The target is large ribosomal subunit protein uL22 from unclassified Candidatus Omnitrophota.

Target sequence: MIAKAKAKYLRISPQKIRLVTVLLKGMSTEKALAVLKSMNKKGAVYLEKVLHSAIANAKNRGFKEDKLFISKVTADPGPVLKRYRAASFGRATTIRKRTSHVLVELDTKEETLSKTNKGR

Starting nanobody, numbered sequentially along the chain: EVQLVESGGGLVQAGGSLGLSCSASGLTLSKTIAGWYRQAPGKQREFVARILTDGKTLYADTVKGRFTISRDNAKNTVYLQMNSLKPEDTAVYYCSSVSLDEGMYWGQGTLVTVSS

A model of the two together, with the target as the first chain:
Amino acid sequence: MIAKAKAKYLRISPQKIRLVTVLLKGMSTEKALAVLKSMNKKGAVYLEKVLHSAIANAKNRGFKEDKLFISKVTADPGPVLKRYRAASFGRATTIRKRTSHVLVELDTKEETLSKTNKGR
Amino acid sequence: EVQLVESGGGLVQAGGSLGLSCSASGLTLSKTIAGWYRQAPGKQREFVARILTDGKTLYADTVKGRFTISRDNAKNTVYLQMNSLKPEDTAVYYCSSVSLDEGMYWGQGTLVTVSS
Repeated sequence: MIAKAKAKYLRISPQKIRLVTVLLKGMSTEKALAVLKSMNKKGAVYLEKVLHSAIANAKNRGFKEDKLFISKVTADPGPVLKRYRAASFGRATTIRKRTSHVLVELDTKEETLSKTNKGR
Repeated sequence: EVQLVESGGGLVQAGGSLGLSCSASGLTLSKTIAGWYRQAPGKQREFVARILTDGKTLYADTVKGRFTISRDNAKNTVYLQMNSLKPEDTAVYYCSSVSLDEGMYWGQGTLVTVSS
């Protein structure tokens, strides 16, 4: 792992966001961004932002963006937010808003390419 | 009532070609990430190919250059053209679709057998 980024308290359920994280593991950052952009939904936008943050962290450490890949991506449950909606005739309904914590870890193929560069 | 139905599987000699198709009902494939997975006997299901909503294609390294995924939006159908087949490609091939609105769906699978 050469860089990471986290986002907490995302207003999307872990079950829903895991539909996306399962697709991303092991992908190059370029391919992962293409997948996220094609989904064009709130859950994918959250992951796209976290992925951009992780890429920026890797670039700040001197790694080339085109050699980065996702080594780990997880979505864990955050707090469940409860909202109450009063209804006529004394009825009350509970609205549960699930949240998620997302972690993206990146690694690089540069070390492998550095070793092969000696024989090029 | 979402259904994905694969067809085109069968027996083919090594080095041969085979085309698979997957017809969808109850969802619009062009609004999903559609793809193909395969499962050989005694192994875990593995990714083969994927076509994104914008038409971009992604492949497993083991099939890149030999397999081509495509989609016909008018027919709501995704295809897998398999060339230069090897005995290692023998598996049940599954069509899949994924979207945040619909979730994930699988077809029932079609058997591809590649004989040496």

All structures and effects on binding described here are computed predictions, not measurements.

The first mutant, L52R/G103S, is predicted to bind worse than the starting nanobody. In the starting design, Leu52 of CDR2 rests against Ala34, Val35 and Ser38 on a target helix, while Gly103 of CDR3 only grazes the target's Leu19. The mutant cannot be placed reliably on the target. A long, charged arginine may suit that compact, mostly nonpolar patch poorly, but the two changes cannot be judged separately. Neither is kept.

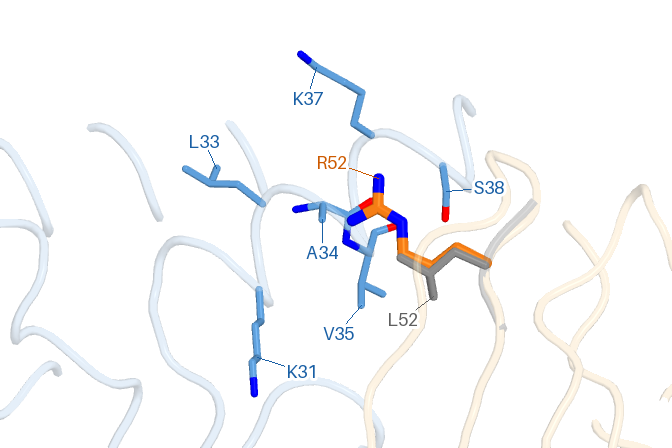
L52R laid onto the earlier pose near target Lys31, Ala34, Val35 and Ser38, with the old side chain gray, the new one orange and target residues blue. In every panel, a dashed line is a polar contact in that particular model; a bond that most other predictions lack is treated as absent in the text.

R50P ranks higher than the start and becomes the running best. Arg50 of CDR2 lies against the target's Leu23, whereas proline makes only a faint contact with the target's Met27. Elsewhere, binder Ile33 gains a contact with target Val35 and binder Asp61 forms a salt bridge with target Lys31, although binder Leu100 loses target Leu19. Proline adds little contact itself, so the benefit may come from removing a bulky positive residue and letting the nanobody settle differently on a lysine-rich surface.

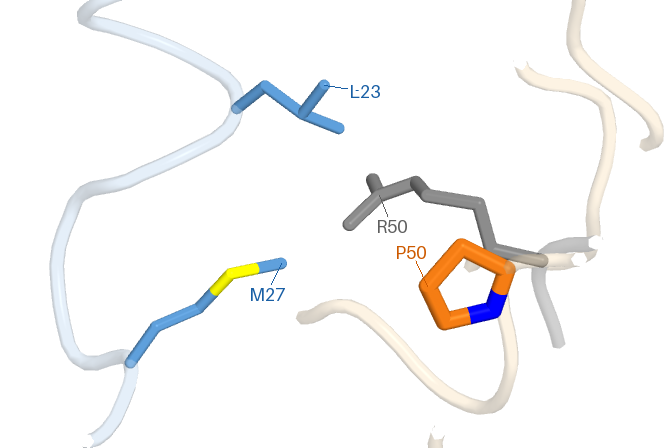
R50P with target Leu23 and Met27.

With L100V/D101E in CDR3, the design is predicted to bind worse. Leu100 reaches the target's Val20, Lys41 and Gly43, but the shorter valine meets only Leu19. Asp101 forms a salt bridge with the target's Lys41, and glutamate, despite its identical charge, finds no lasting partner. Either loss could explain the drop, and the running best keeps Leu100 and Asp101.

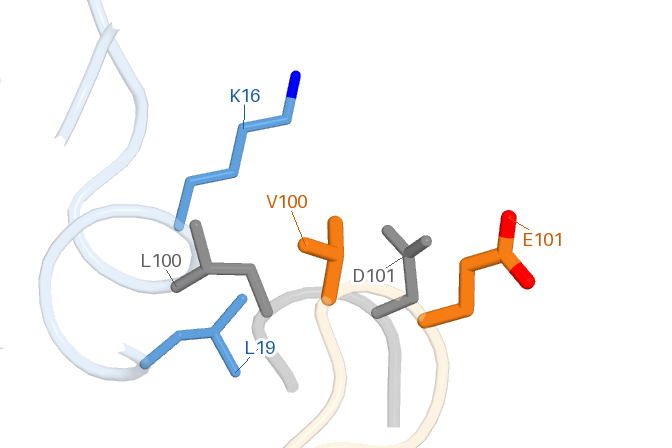
L100V/D101E near target Lys16 and Leu19, with the old binder laid onto the new pose.

L52F ranks far lower than the running best. The leucine's fit against target Ala34, Val35 and Ser38 gives way to a complex whose arrangement is uncertain. Phenylalanine is also hydrophobic, which suggests that shape matters here and that a rigid ring is hard to accommodate against this helix.

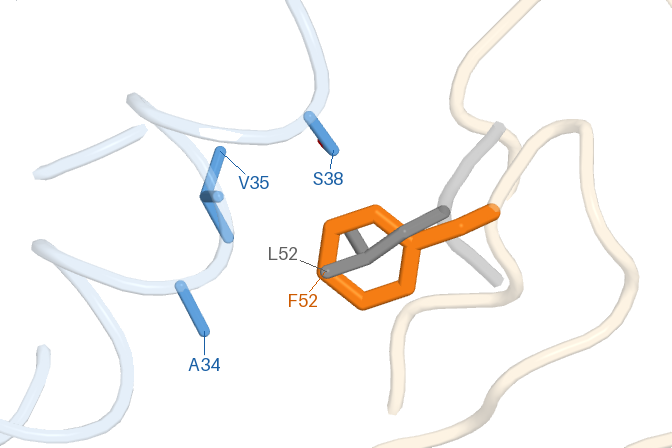
L52F with target Ala34, Val35 and Ser38.

M104L leaves the ranking about where it was. Methionine and leucine at this CDR3 position both touch the target's Val22, as might be expected of nonpolar side chains of similar size. Binder Val98 and Leu100 each pick up a contact with target Leu19, without a clear benefit. The running best still carries only R50P.

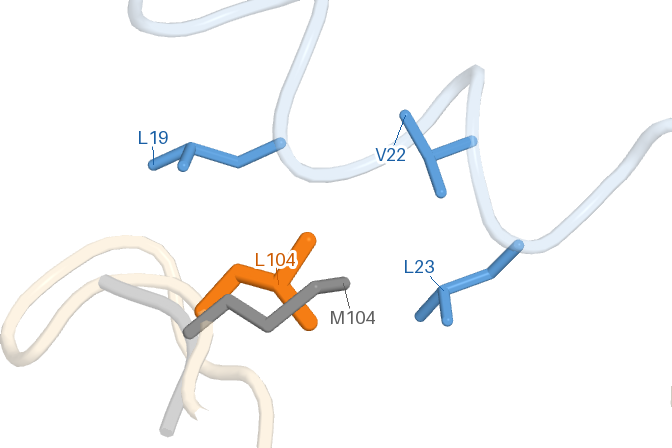
M104L with target Leu19, Val22 and Leu23.

The L52P mutant is predicted to bind far worse. No dependable binding mode emerges once Leu52 is gone from the target's Ala34, Val35 and Ser38. Proline has less reach than leucine and constrains the backbone, so it may both leave the patch uncovered and distort CDR2.

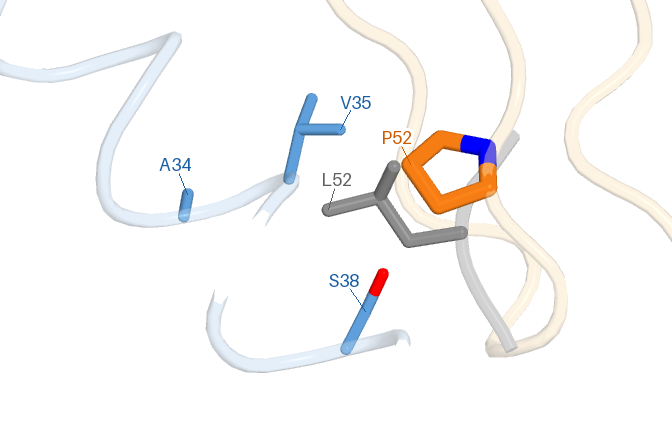
L52P with target Ala34, Val35 and Ser38.

Reversing a charge in CDR2 with K56E gives a design that ranks lower. Lys56 just brushes the target's Ala34, and glutamate holds no consistent contact with the target. So small a difference in contacts does not readily explain the result. It does show that adding negative charge is not automatically helpful against this basic protein, and Lys56 stays.

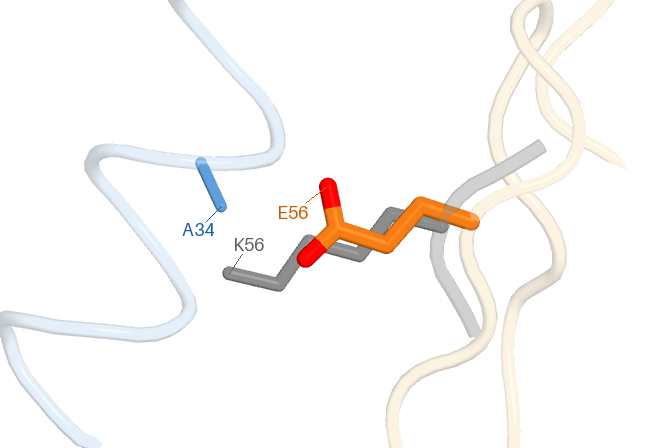
K56E with target Ala34.

L52D/Y59F, both in CDR2, ranks far lower. In the running best, Leu52 covers target Ala34, Val35 and Ser38, and the backbone of Tyr59 makes a hydrogen bond to target Lys31. The mutant's position on the target is unresolved. Aspartate is the likelier cause, because it puts a short, charged group on a largely nonpolar patch, while phenylalanine could in principle keep a backbone bond. The pair does not prove this.

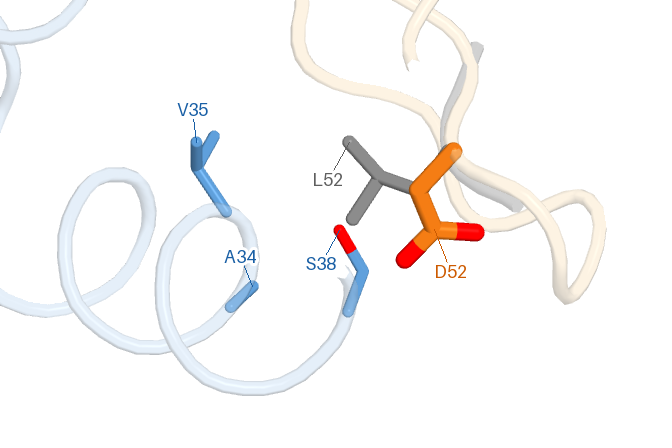
L52D laid onto the earlier pose beside target Ala34, Val35 and Ser38.

For L100P, the prediction is worse binding. Leu100 ties CDR3 to the target's Val20, Lys41 and Gly43, and with proline there the nanobody has no trustworthy placement. Like valine, proline is smaller than leucine, which hints that this position needs reach. Its ring may also disturb the loop. The running best is unchanged.

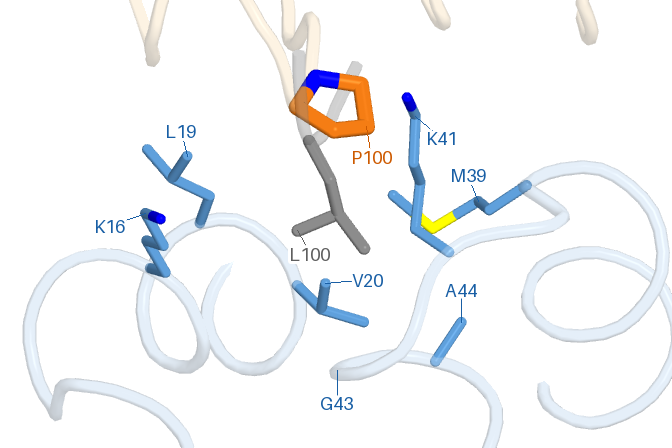
L100P with nearby target residues, including Val20, Lys41 and Gly43.

V98F/L100W is predicted to bind better and becomes the running best, with R50P retained. Val98 of CDR3 only skims the target's Leu19 and Met39, whereas phenylalanine sits firmly against Leu19, Val20, Leu23 and Met39. Trp100 keeps the leucine's contacts with target Val20, Lys41 and Gly43, extends to Ile12, Lys16, Met39 and Ala44, and adds a backbone hydrogen bond with Lys16.

Binder Ile33 loses target Val35 and binder Leu52 loses target Ala34, but the gains apparently outweigh this. The two rings seem to fill a broad, mostly nonpolar surface between target helices that the smaller side chains left partly bare. The credit belongs to the pair, since neither change is tested alone.

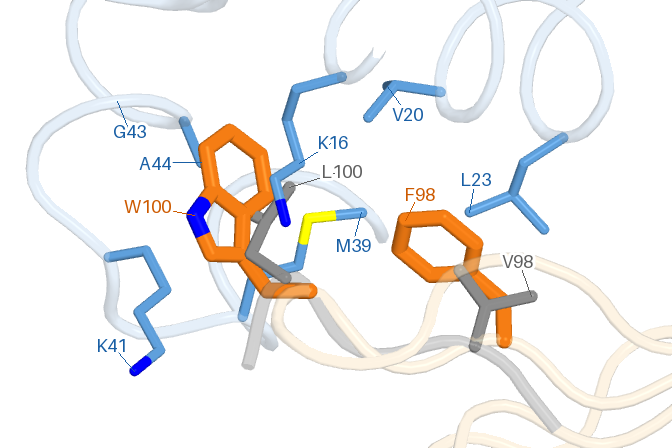
V98F/L100W with target Lys16, Val20, Leu23, Met39, Lys41, Gly43 and Ala44.

P50L/W100I ranks lower than this new running best. Leu50 makes only light contact with target Met27 and Val35, little more than proline does. Ile100 falls back to target Val20, Lys41 and Gly43, giving up the tryptophan's wider coverage and the hydrogen bond with Lys16. Binder Thr53 gains a hydrogen bond to the backbone of target Ser38, and binder Leu58 reaches target Ala34. However, binder Ile33 loses its contact with target Leu23, Tyr37 its hydrogen bond to that residue's backbone, and Phe47 its contact with target Gly26. The smaller side chain at 100 is a plausible cause, though Leu50 may contribute.

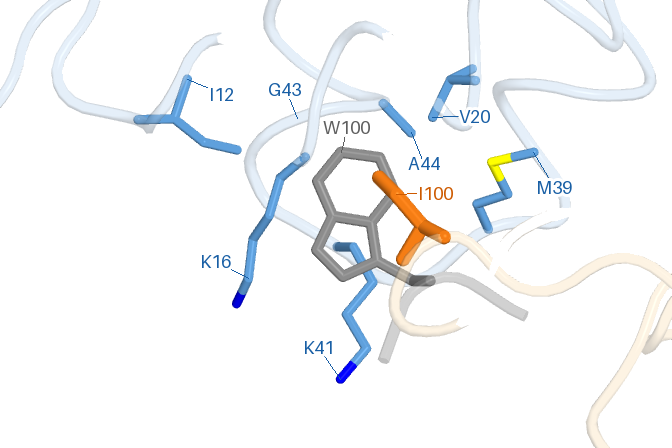
W100I with target Ile12, Lys16, Val20, Met39, Lys41, Gly43 and Ala44.

Predicted binding is far worse for D101S/G103P. Asp101 pairs with the target's Lys41 and Gly103 lies at the edge of its Leu19, but the mutant yields no convincing complex. Serine cannot form the salt bridge, and proline replaces the most flexible residue with the most restricted one. Either could upset the CDR3 loop that presents Phe98 and Trp100.

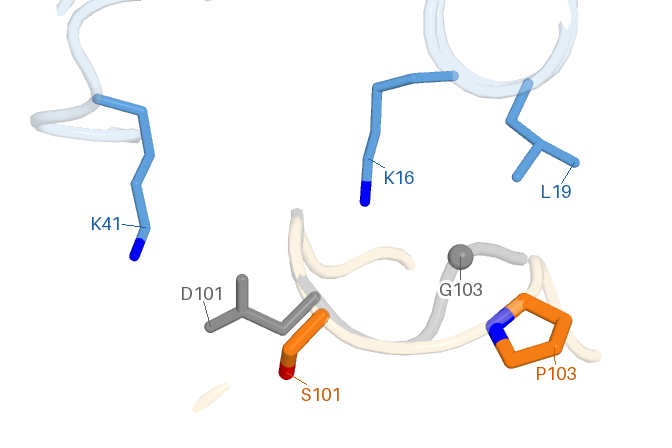
D101S/G103P laid onto the earlier pose near target Lys16, Leu19 and Lys41.

Y59W ranks lower. Tyr59 has only a marginal contact with the target's Lys31 in the running best, and Trp59 makes a backbone hydrogen bond to it. That bond does not call for a larger ring, and the contacts leave the drop unexplained. Tyr59 is retained.

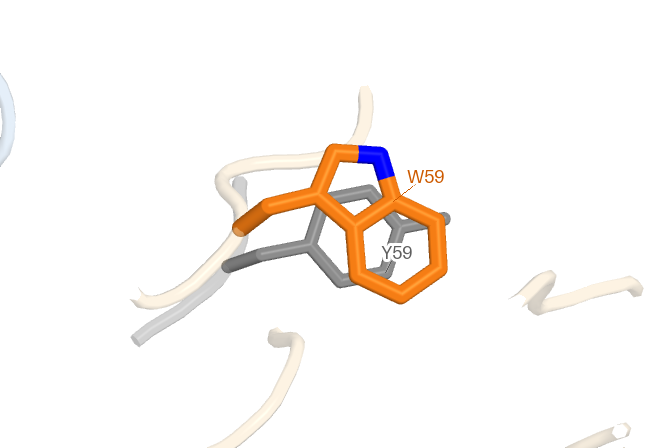
Y59W, with no target residue close enough to be drawn.

The double mutant Y59R/M104I is predicted to bind about as well as the running best. Arginine grazes the target's Lys31 much as tyrosine does. Ile104 keeps the methionine's contact with target Val22 but not the one with Leu23. Both positions seem to allow some variation, unless the effects cancel, and neither change is carried forward.

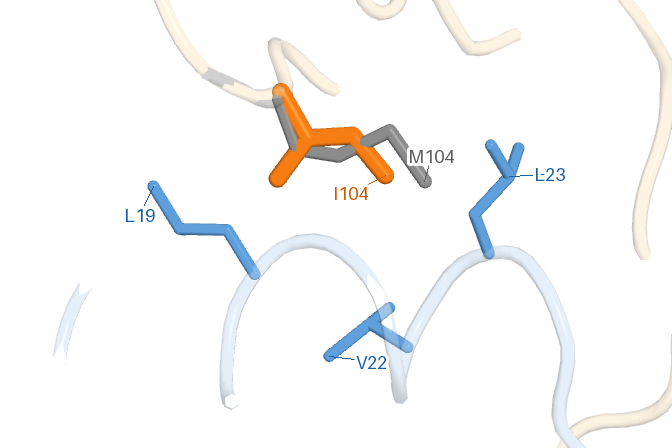
M104I with target Leu19, Val22 and Leu23.

F98Y/D101Y ranks far lower. Tyr98 still meets the target's Leu19, Leu23 and Met39 but loses Val20. Tyr101 lies against target Lys41 and hydrogen-bonds to it, replacing the aspartate's salt bridge, and binder Leu52 slips off target Val35. A hydroxyl may be unwelcome in the nonpolar site around position 98, and a neutral hydrogen bond may be a poor substitute for a charge pair. How the loss divides between them is unknown.

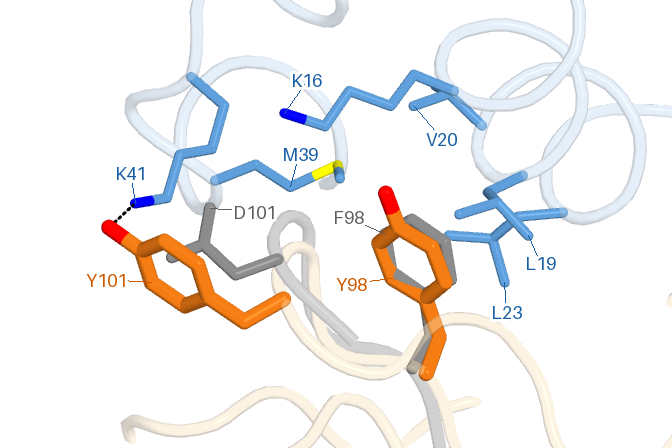
F98Y/D101Y with target Lys16, Leu19, Val20, Leu23, Met39 and Lys41.

With L52K, the nanobody is predicted to bind far worse. Leu52 touches target Val35 and Ser38 in the running best, and the lysine mutant has no well-defined place on the target. Charged, aromatic and proline replacements have all ranked lower here, which points to a need for both the shape and the nonpolar character of leucine.

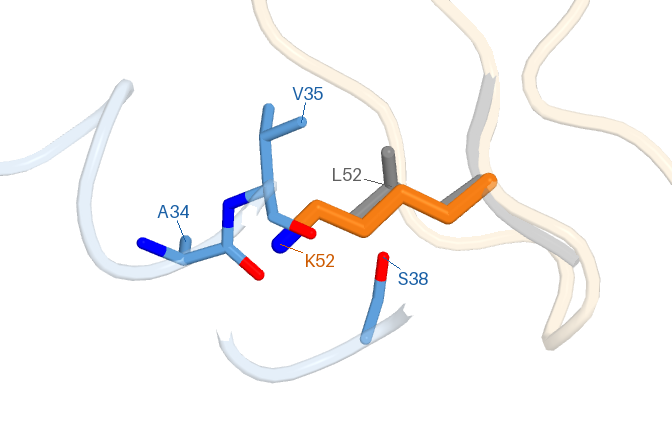
L52K laid onto the earlier pose beside target Ala34, Val35 and Ser38.

L58G also ranks far lower. Leu58 of CDR2 lies along the target's Lys31, whose long aliphatic stem can serve as a hydrophobic surface. With glycine, the way the two proteins meet becomes uncertain. Removing the side chain takes away that contact and may also loosen CDR2, so Leu58 stays.

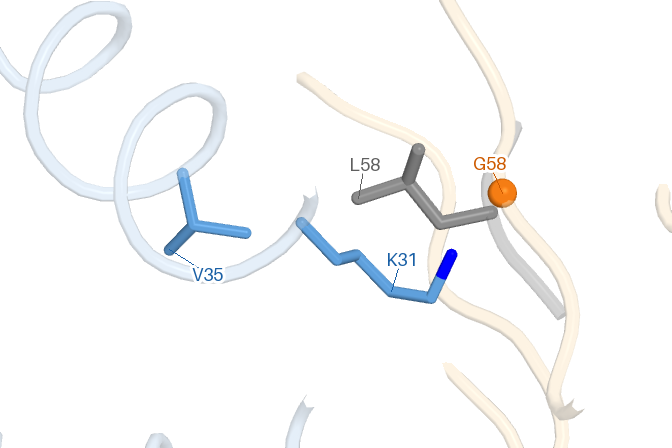
L58G with target Lys31 and Val35.

M104L, now made alongside Phe98 and Trp100, is predicted to bind better and becomes the running best. Met104 touches target Val22 and Leu23, while leucine keeps only Val22, and binder Ile33 also loses target Leu23. These contacts do not account for the gain. The same change made no clear difference earlier, so its value may depend on the surrounding CDR3 residues.

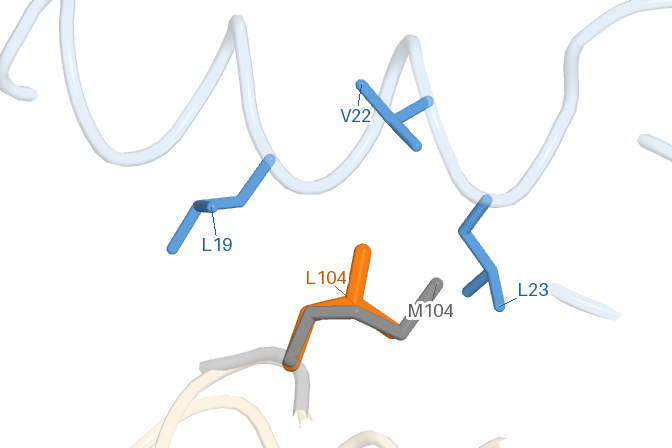
M104L with target Leu19, Val22 and Leu23.

The best design overall carries R50P/V98F/L100W/M104L. It ranks far higher than the start, and its interface is predicted with moderate confidence.

Final sequence: EVQLVESGGGLVQAGGSLGLSCSASGLTLSKTIAGWYRQAPGKQREFVAPILTDGKTLYADTVKGRFTISRDNAKNTVYLQMNSLKPEDTAVYYCSSFSWDEGLYWGQGTLVTVSS

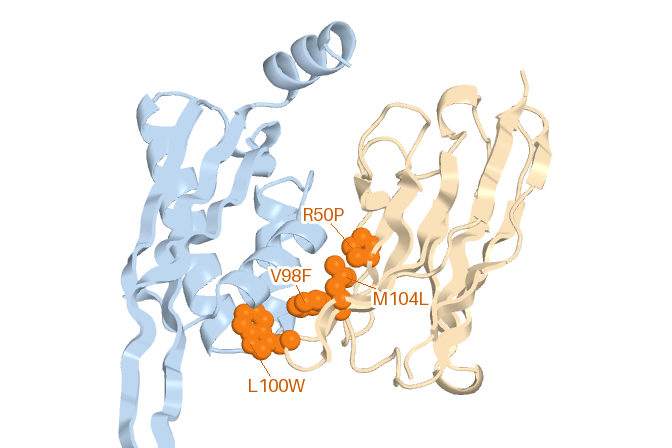
The whole final complex, with the target pale blue, the binder pale orange and side chains that differ from the start as orange spheres.

Against this target, the predictions favor a binder that covers the nonpolar helical surface and pairs well-placed acids with nearby lysines. In CDR3, that means large aromatics: Phe98 against target Val20, Leu23 and Met39, and Trp100 stretching from target Ile12 and Lys16 to Gly43 and Ala44. Beside them, Asp101 pairs with target Lys41 and Leu104 covers target Val22. In CDR2, they favor Leu52 on target Ala34, Val35 and Ser38, Leu58 along target Lys31, and proline over arginine at 50.

Residues that were never varied complete the modelled interface. Ile33 of CDR1 meets target Met39. In the framework, Tyr37 and Gln44 hydrogen-bond to target Leu23 and Lys25 respectively, Phe47 lies over target Gly26, Met27 and Lys31, and Asp61 forms salt bridges with target Lys31 and Lys109.

The predictions argue most strongly against replacing Leu52 or removing the side chain at 58. They also disfavor proline at 100, glutamate at 56 and tryptophan at 59. Smaller aliphatic residues at 100, replacements of Asp101, tyrosine at 98 and proline at 103 look unpromising too, though these were seen only in combination with other changes.